Engineer: The target is a tail assembly chaperone: MGKFEFRKHGILLDIEGVQVTVPATVEYAKRLEDAGEKMRAFGAQLKEEKDVEKGIDFMLDILDDLLGEDVVDAITAERDVDIYDCLDLVMYISQEVQTYHAERANSYKKPVPRSTQPSAPMAQAAVENRAARRARERAERRRK

The starting design is a 90-residue minibinder: SEYERALQEALKQIFIIIVGFILGAPAKILAKDIKELKKLLKEFIEAYENIKDEKEKERLKKQFKRRKMRVEQFIAAFEKFLKKVEEAEQ

How does it sit?

Analyst: All structures and outcomes here are computed predictions, not measurements. Binder helix 1 lies along a largely hydrophobic surface that includes target M39, F42, L46 and L87. Helix 3 meets target Y84, M91 and the acidic D82, D85 and D88. Each candidate is compared with the best design so far, the parent sequence.

Engineer: What does E4Y+F15S+F81Y do? E4 has no steady contact, F15 nestles among target M39, F42, M59, I83 and L87, and F81 meets target Q95.

Analyst: It scores far below the parent sequence, with no reliable pose. Serine probably leaves a hydrophobic pocket empty, though the three swaps cannot be separated.

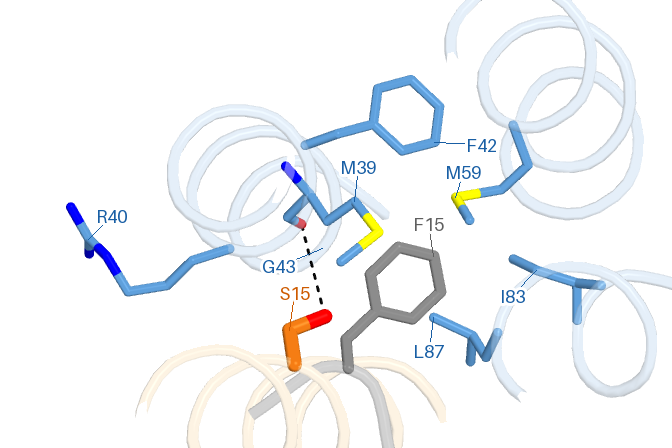
F15S amid target M39, F42, M59, I83 and L87, with the old side chain gray, the new one orange and target residues blue. The close-ups each come from a single predicted structure, whose polar contacts are dashed; a bond that most other predictions lack is treated as absent in the text.

Engineer: And K12Y+F21N? K12 rests on target L46, and F21 on target S94, Q95 and Q98.

Analyst: This far outperforms the start in silico and becomes the parent sequence. Y12 lies against target G43 and K47, while N21 hydrogen-bonds to target S94 and makes a backbone hydrogen bond with Q98. Binder F15 and F74 also gain contacts, so better overall seating may matter more than either side chain.

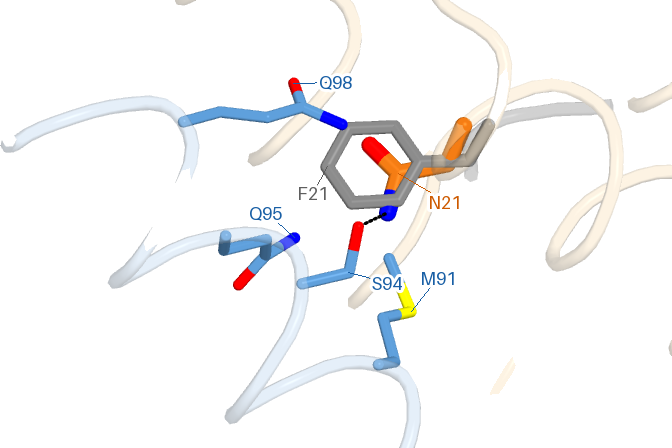
F21N beside target M91, S94, Q95 and Q98.

Engineer: Binder Q8 hydrogen-bonds to the backbone of target E49 and touches V52. How does Q8I fare?

Analyst: It scores far below the parent sequence. The pose changes and I8 finds no steady partner. Losing the hydrogen bond may unsettle this particular arrangement.

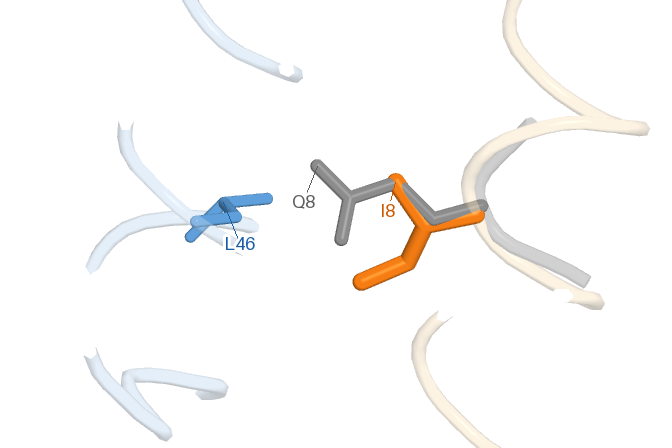
Q8I near target L46, with the old binder laid onto the new pose.

Engineer: What about F81E, replacing the ring against target Q95?

Analyst: It underperforms heavily in silico, and its placement becomes uncertain. In this background, trading a broad ring for a charge may cost useful packing.

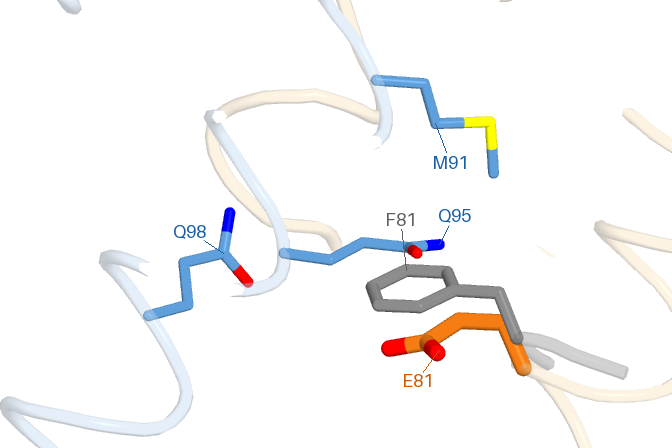
F81E near target M91, Q95 and Q98, laid onto the earlier pose.

Engineer: Suppose the swaps are L7S+Q8I. Both old residues touch target V52, and Q8 bonds to target E49.

Analyst: The candidate scores about level, so the parent sequence stays. In an altered pose, S7 has no lasting contact and I8 reaches target V52 and I83. Since Q8I alone does so poorly, the smaller serine may let isoleucine settle.

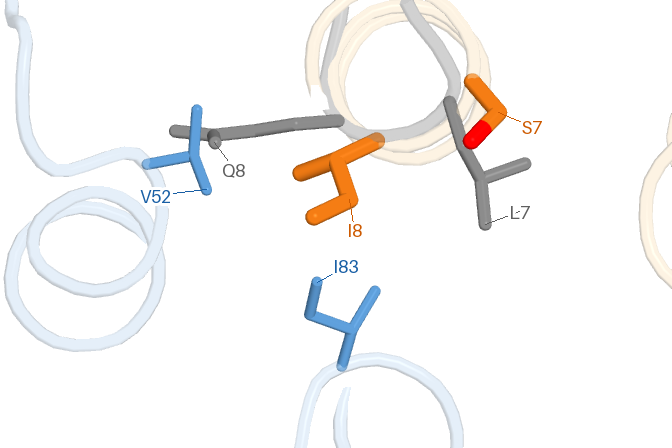
L7S+Q8I near target V52 and I83, with the old binder laid onto the new pose.

Engineer: How about N21H+R70Y? N21 bonds to target S94 and Q98. R70 forms salt bridges with target D82, D85 and D88 and leans on Y84.

Analyst: It scores far below the parent sequence. H21 keeps both bonds and adds target M91. Y70 touches target Y84 and hydrogen-bonds to D88, but the salt bridges go, as does some packing by binder L11 and F74. A neutral ring probably suits this acidic patch poorly.

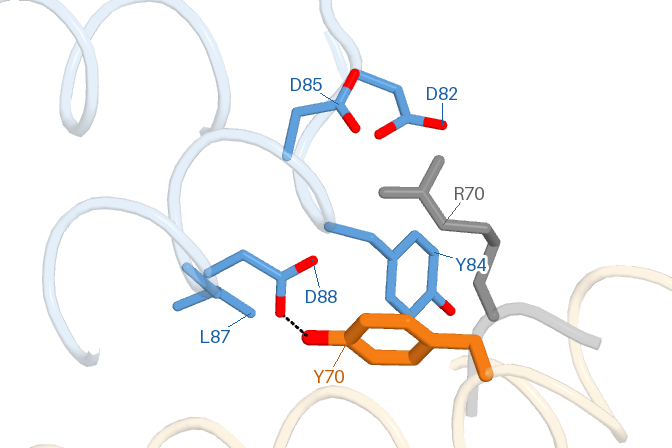
R70Y among target D82, Y84, D85 and D88.

Engineer: And V19M+N21V+F74W? V19 sits against target G36, M39 and R40, N21 has those same bonds, and F74 covers target Y84, L87 and D88.

Analyst: In silico it underperforms by a wide margin, yielding no dependable pose. The larger side chains may crowd snug sites, and valine's side chain cannot hydrogen-bond, but no single cause is isolated.

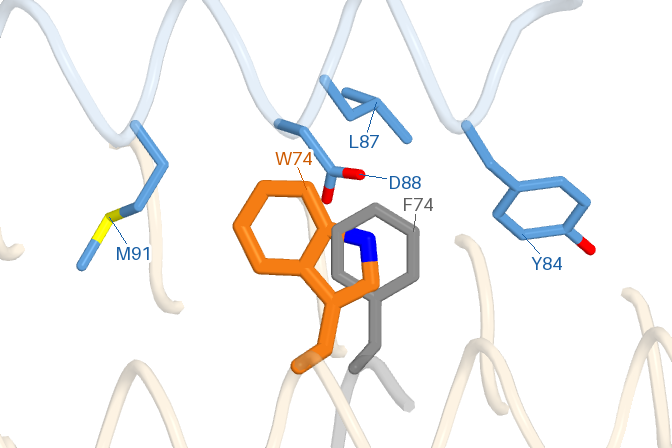
F74W beside target Y84, L87, D88 and M91.

Engineer: What does R70M do alone, at the arginine bridging the target's aspartates?

Analyst: It scores far below the parent sequence and cannot be placed with confidence. Methionine is long and flexible but uncharged, which suggests that arginine's charge matters here.

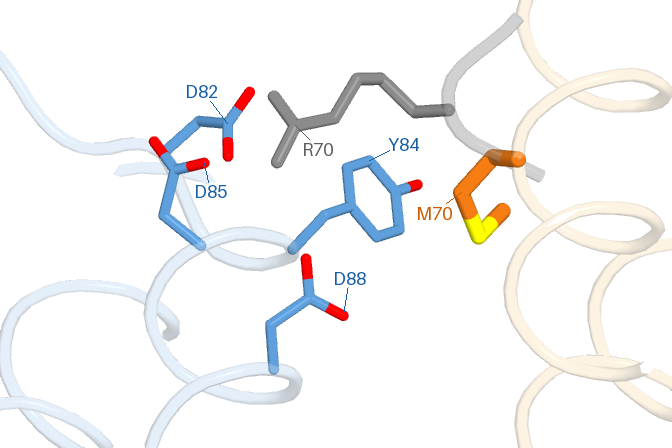
R70M facing target D82, Y84, D85 and D88.

Engineer: Consider E4K+N21L+A76K. E4 grazes target V52, N21 bonds to target S94 and Q98, and A76 has no regular partner.

Analyst: This scores below the parent sequence. K4 brushes target K50, K76 stays free, and L21 retains only the backbone bond with target Q98. Binder R67 also loses a salt bridge to target E53. Either loss could contribute.

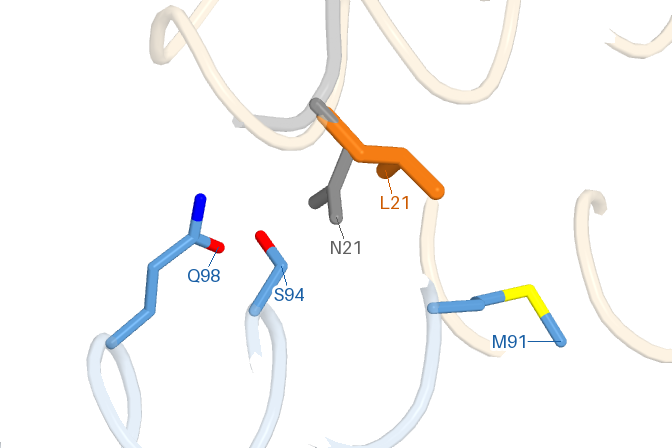
N21L near target M91, S94 and Q98, with the old binder laid onto the new pose.

Engineer: What of E4L+F78M+F81R? E4 skims target V52, while F78 and F81 rest on target M91 and Q95 respectively.

Analyst: It greatly underperforms in silico, with no trustworthy pose. Removing both rings may strip packing from helix 3, though each swap's share is unknown.

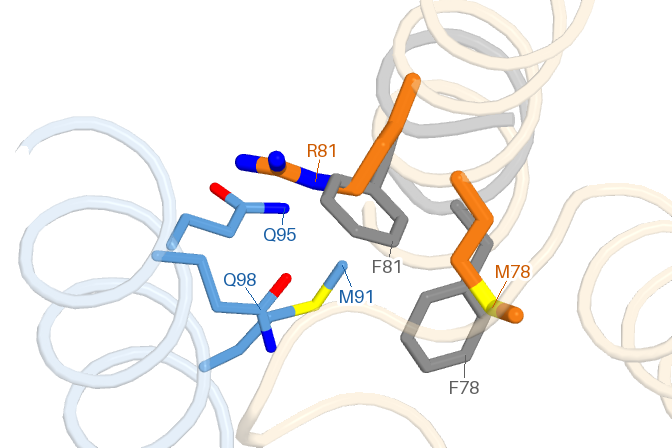
F78M+F81R near target M91, Q95 and Q98, laid onto the earlier pose.

Engineer: And N21I+F74Y+F78R? N21 bonds to target S94 and Q98, F74 covers target Y84, L87 and D88, and F78 meets target M91.

Analyst: The candidate scores far below the parent sequence, and no clear placement emerges. Adding a hydroxyl and a charge may disfavor burial against target L87 and M91, but N21I could also contribute.

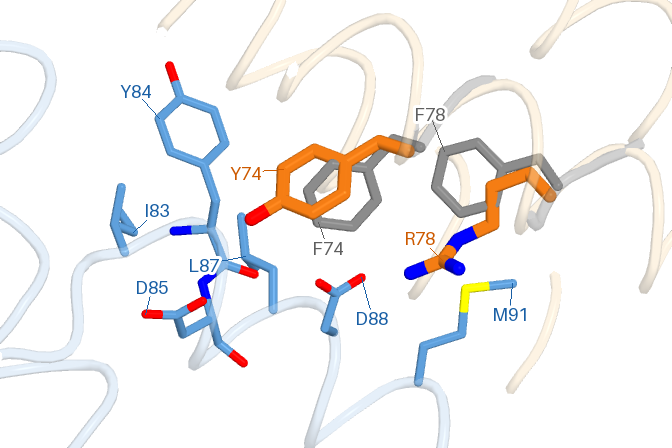
F74Y+F78R near target Y84, L87, D88 and M91, laid onto the earlier pose.

Engineer: Binder R66 currently has no steady target contact. What happens with R66Y?

Analyst: It scores above the parent sequence and is carried forward. Y66 hydrogen-bonds to target D82 and lies against Y84. Its hydroxyl and ring seem to suit that mixed surface, outweighing the lost salt bridge between binder R67 and target E53.

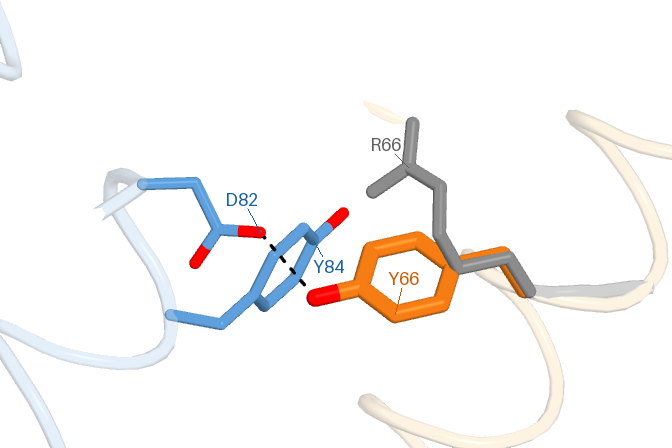
R66Y beside target D82 and Y84, with the old binder laid onto the new pose.

Engineer: How does Q8I+N21F+F81E compare? Q8 now only grazes target L46 and E49. N21 touches target M91 and bonds to S94 and Q98, while F81 meets target M91 and Q95.

Analyst: It outperforms the parent sequence in silico and replaces it. I8 contacts target K47 and K50, F21 keeps target M91 and the Q98 backbone bond, and E81 preserves its packing while hydrogen-bonding to target Q95. Q8I and F81E each do badly alone in the earlier background, so their effects apparently depend on context, perhaps Y66 or F21.

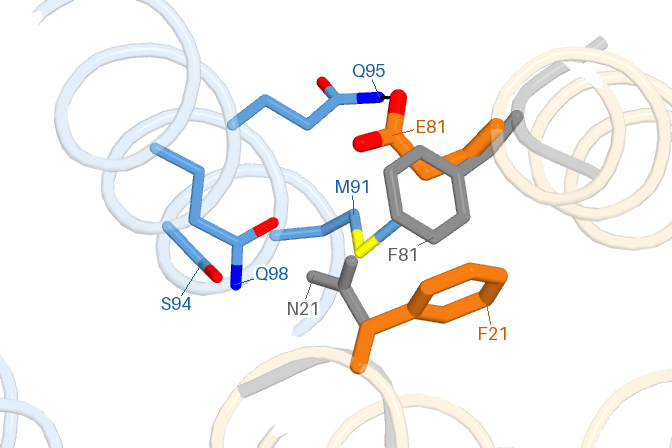
N21F+F81E beside target M91, S94, Q95 and Q98.

Engineer: What about Y12K, where tyrosine lies against target G43 and K47?

Analyst: This scores above the parent sequence and takes its place. K12 settles on target A44 and L46, and binder E4 gains a hydrogen bond to the backbone of target E49, although binder E9 loses its salt bridge to target K47. Flexible lysine may let this end of helix 1 sit better in the present background.

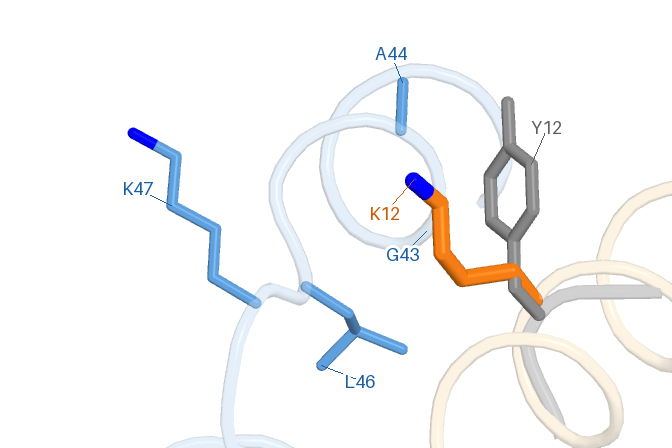
Y12K near target G43, A44, L46 and K47.

Engineer: Binder L7 now leans on target E49. What does L7K do?

Analyst: It scores about the same and is not kept. K7 forms a salt bridge with target E49, while binder E4 loses its bond to that residue's backbone, so the changes may cancel.

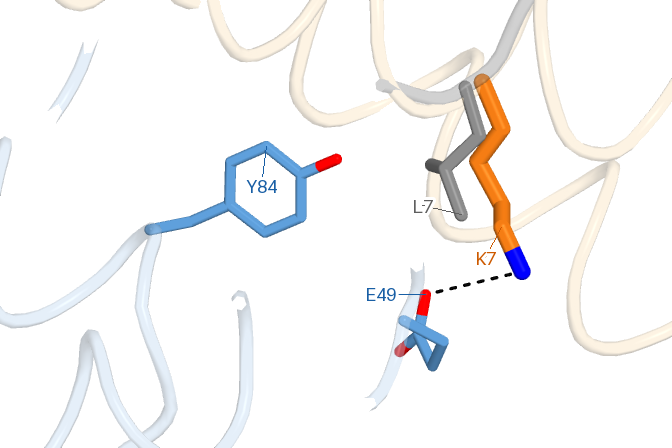
L7K with target E49 and Y84.

Engineer: And E4K+K12R? E4 touches the like-charged target E48 and E49, bonding to the latter's backbone, and K12 rests on target A44 and L46.

Analyst: The result is roughly a tie, leaving the parent sequence in place. K4 scarcely reaches target E49, while R12 touches target G43 and bonds to the backbone of L46. Relief from repulsion may be offset by lost packing.

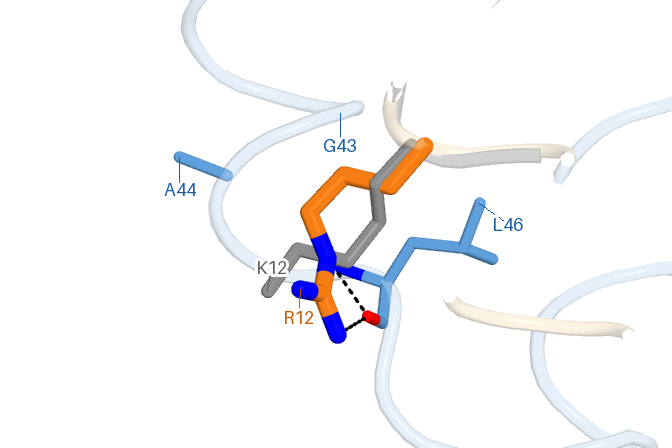
K12R beside target G43, A44 and L46.

Engineer: What about L23V, where leucine meets target E33?

Analyst: It scores on a par with the parent sequence and is set aside. V23 only brushes target E37 and R40, suggesting that this edge contact contributes little.

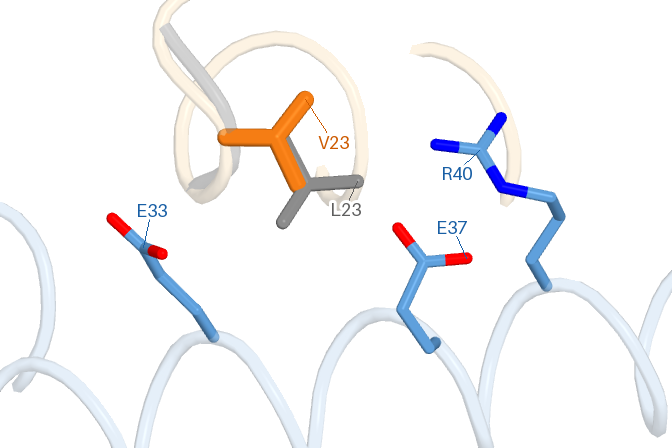
L23V near target E33, E37 and R40.

Engineer: Which design is best overall?

Analyst: The one produced by Y12K, which scores far above the start and has a confident predicted interface. With K12 and F21 restored, its net change is Q8I+R66Y+F81E: SEYERALIEALKQIFIIIVGFILGAPAKILAKDIKELKKLLKEFIEAYENIKDEKEKERLKKQFKYRKMRVEQFIAAFEKELKKVEEAEQ

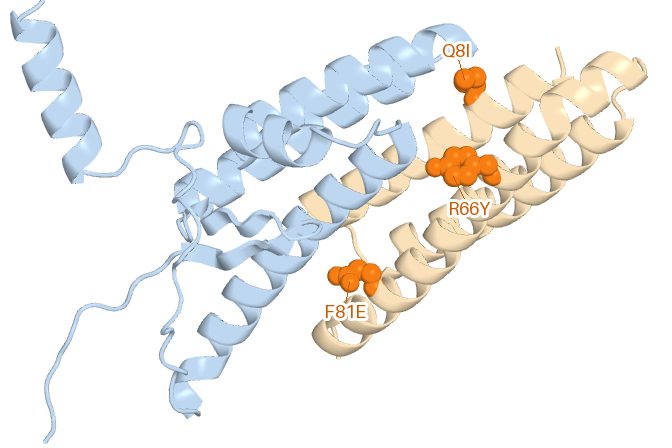
The final complex, with the target pale blue, the binder pale orange and side chains that differ from the start as orange spheres.

Engineer: So what does this target want from a binder?

Analyst: The predictions favor a hydrophobic face on helix 1, with binder F15 in the pocket around target M39, F42 and L87, flanked by binder L11, I18, V19 and I22. On helix 3 they favor positively charged R70 against the target's aspartates and Y66 against target D82 and Y84, both supported by single swaps. Binder F74 and F78 supply nonpolar rings over target L87 and M91.

They disfavor neutralizing R70. Shrinking F15, enlarging V19 or F74, and replacing F78 also look risky, though that evidence comes from combined swaps. Binder positions 7 and 23 are more tolerant, while the preferred side chains at 8, 12, 21 and 81 appear to depend on the rest of the sequence.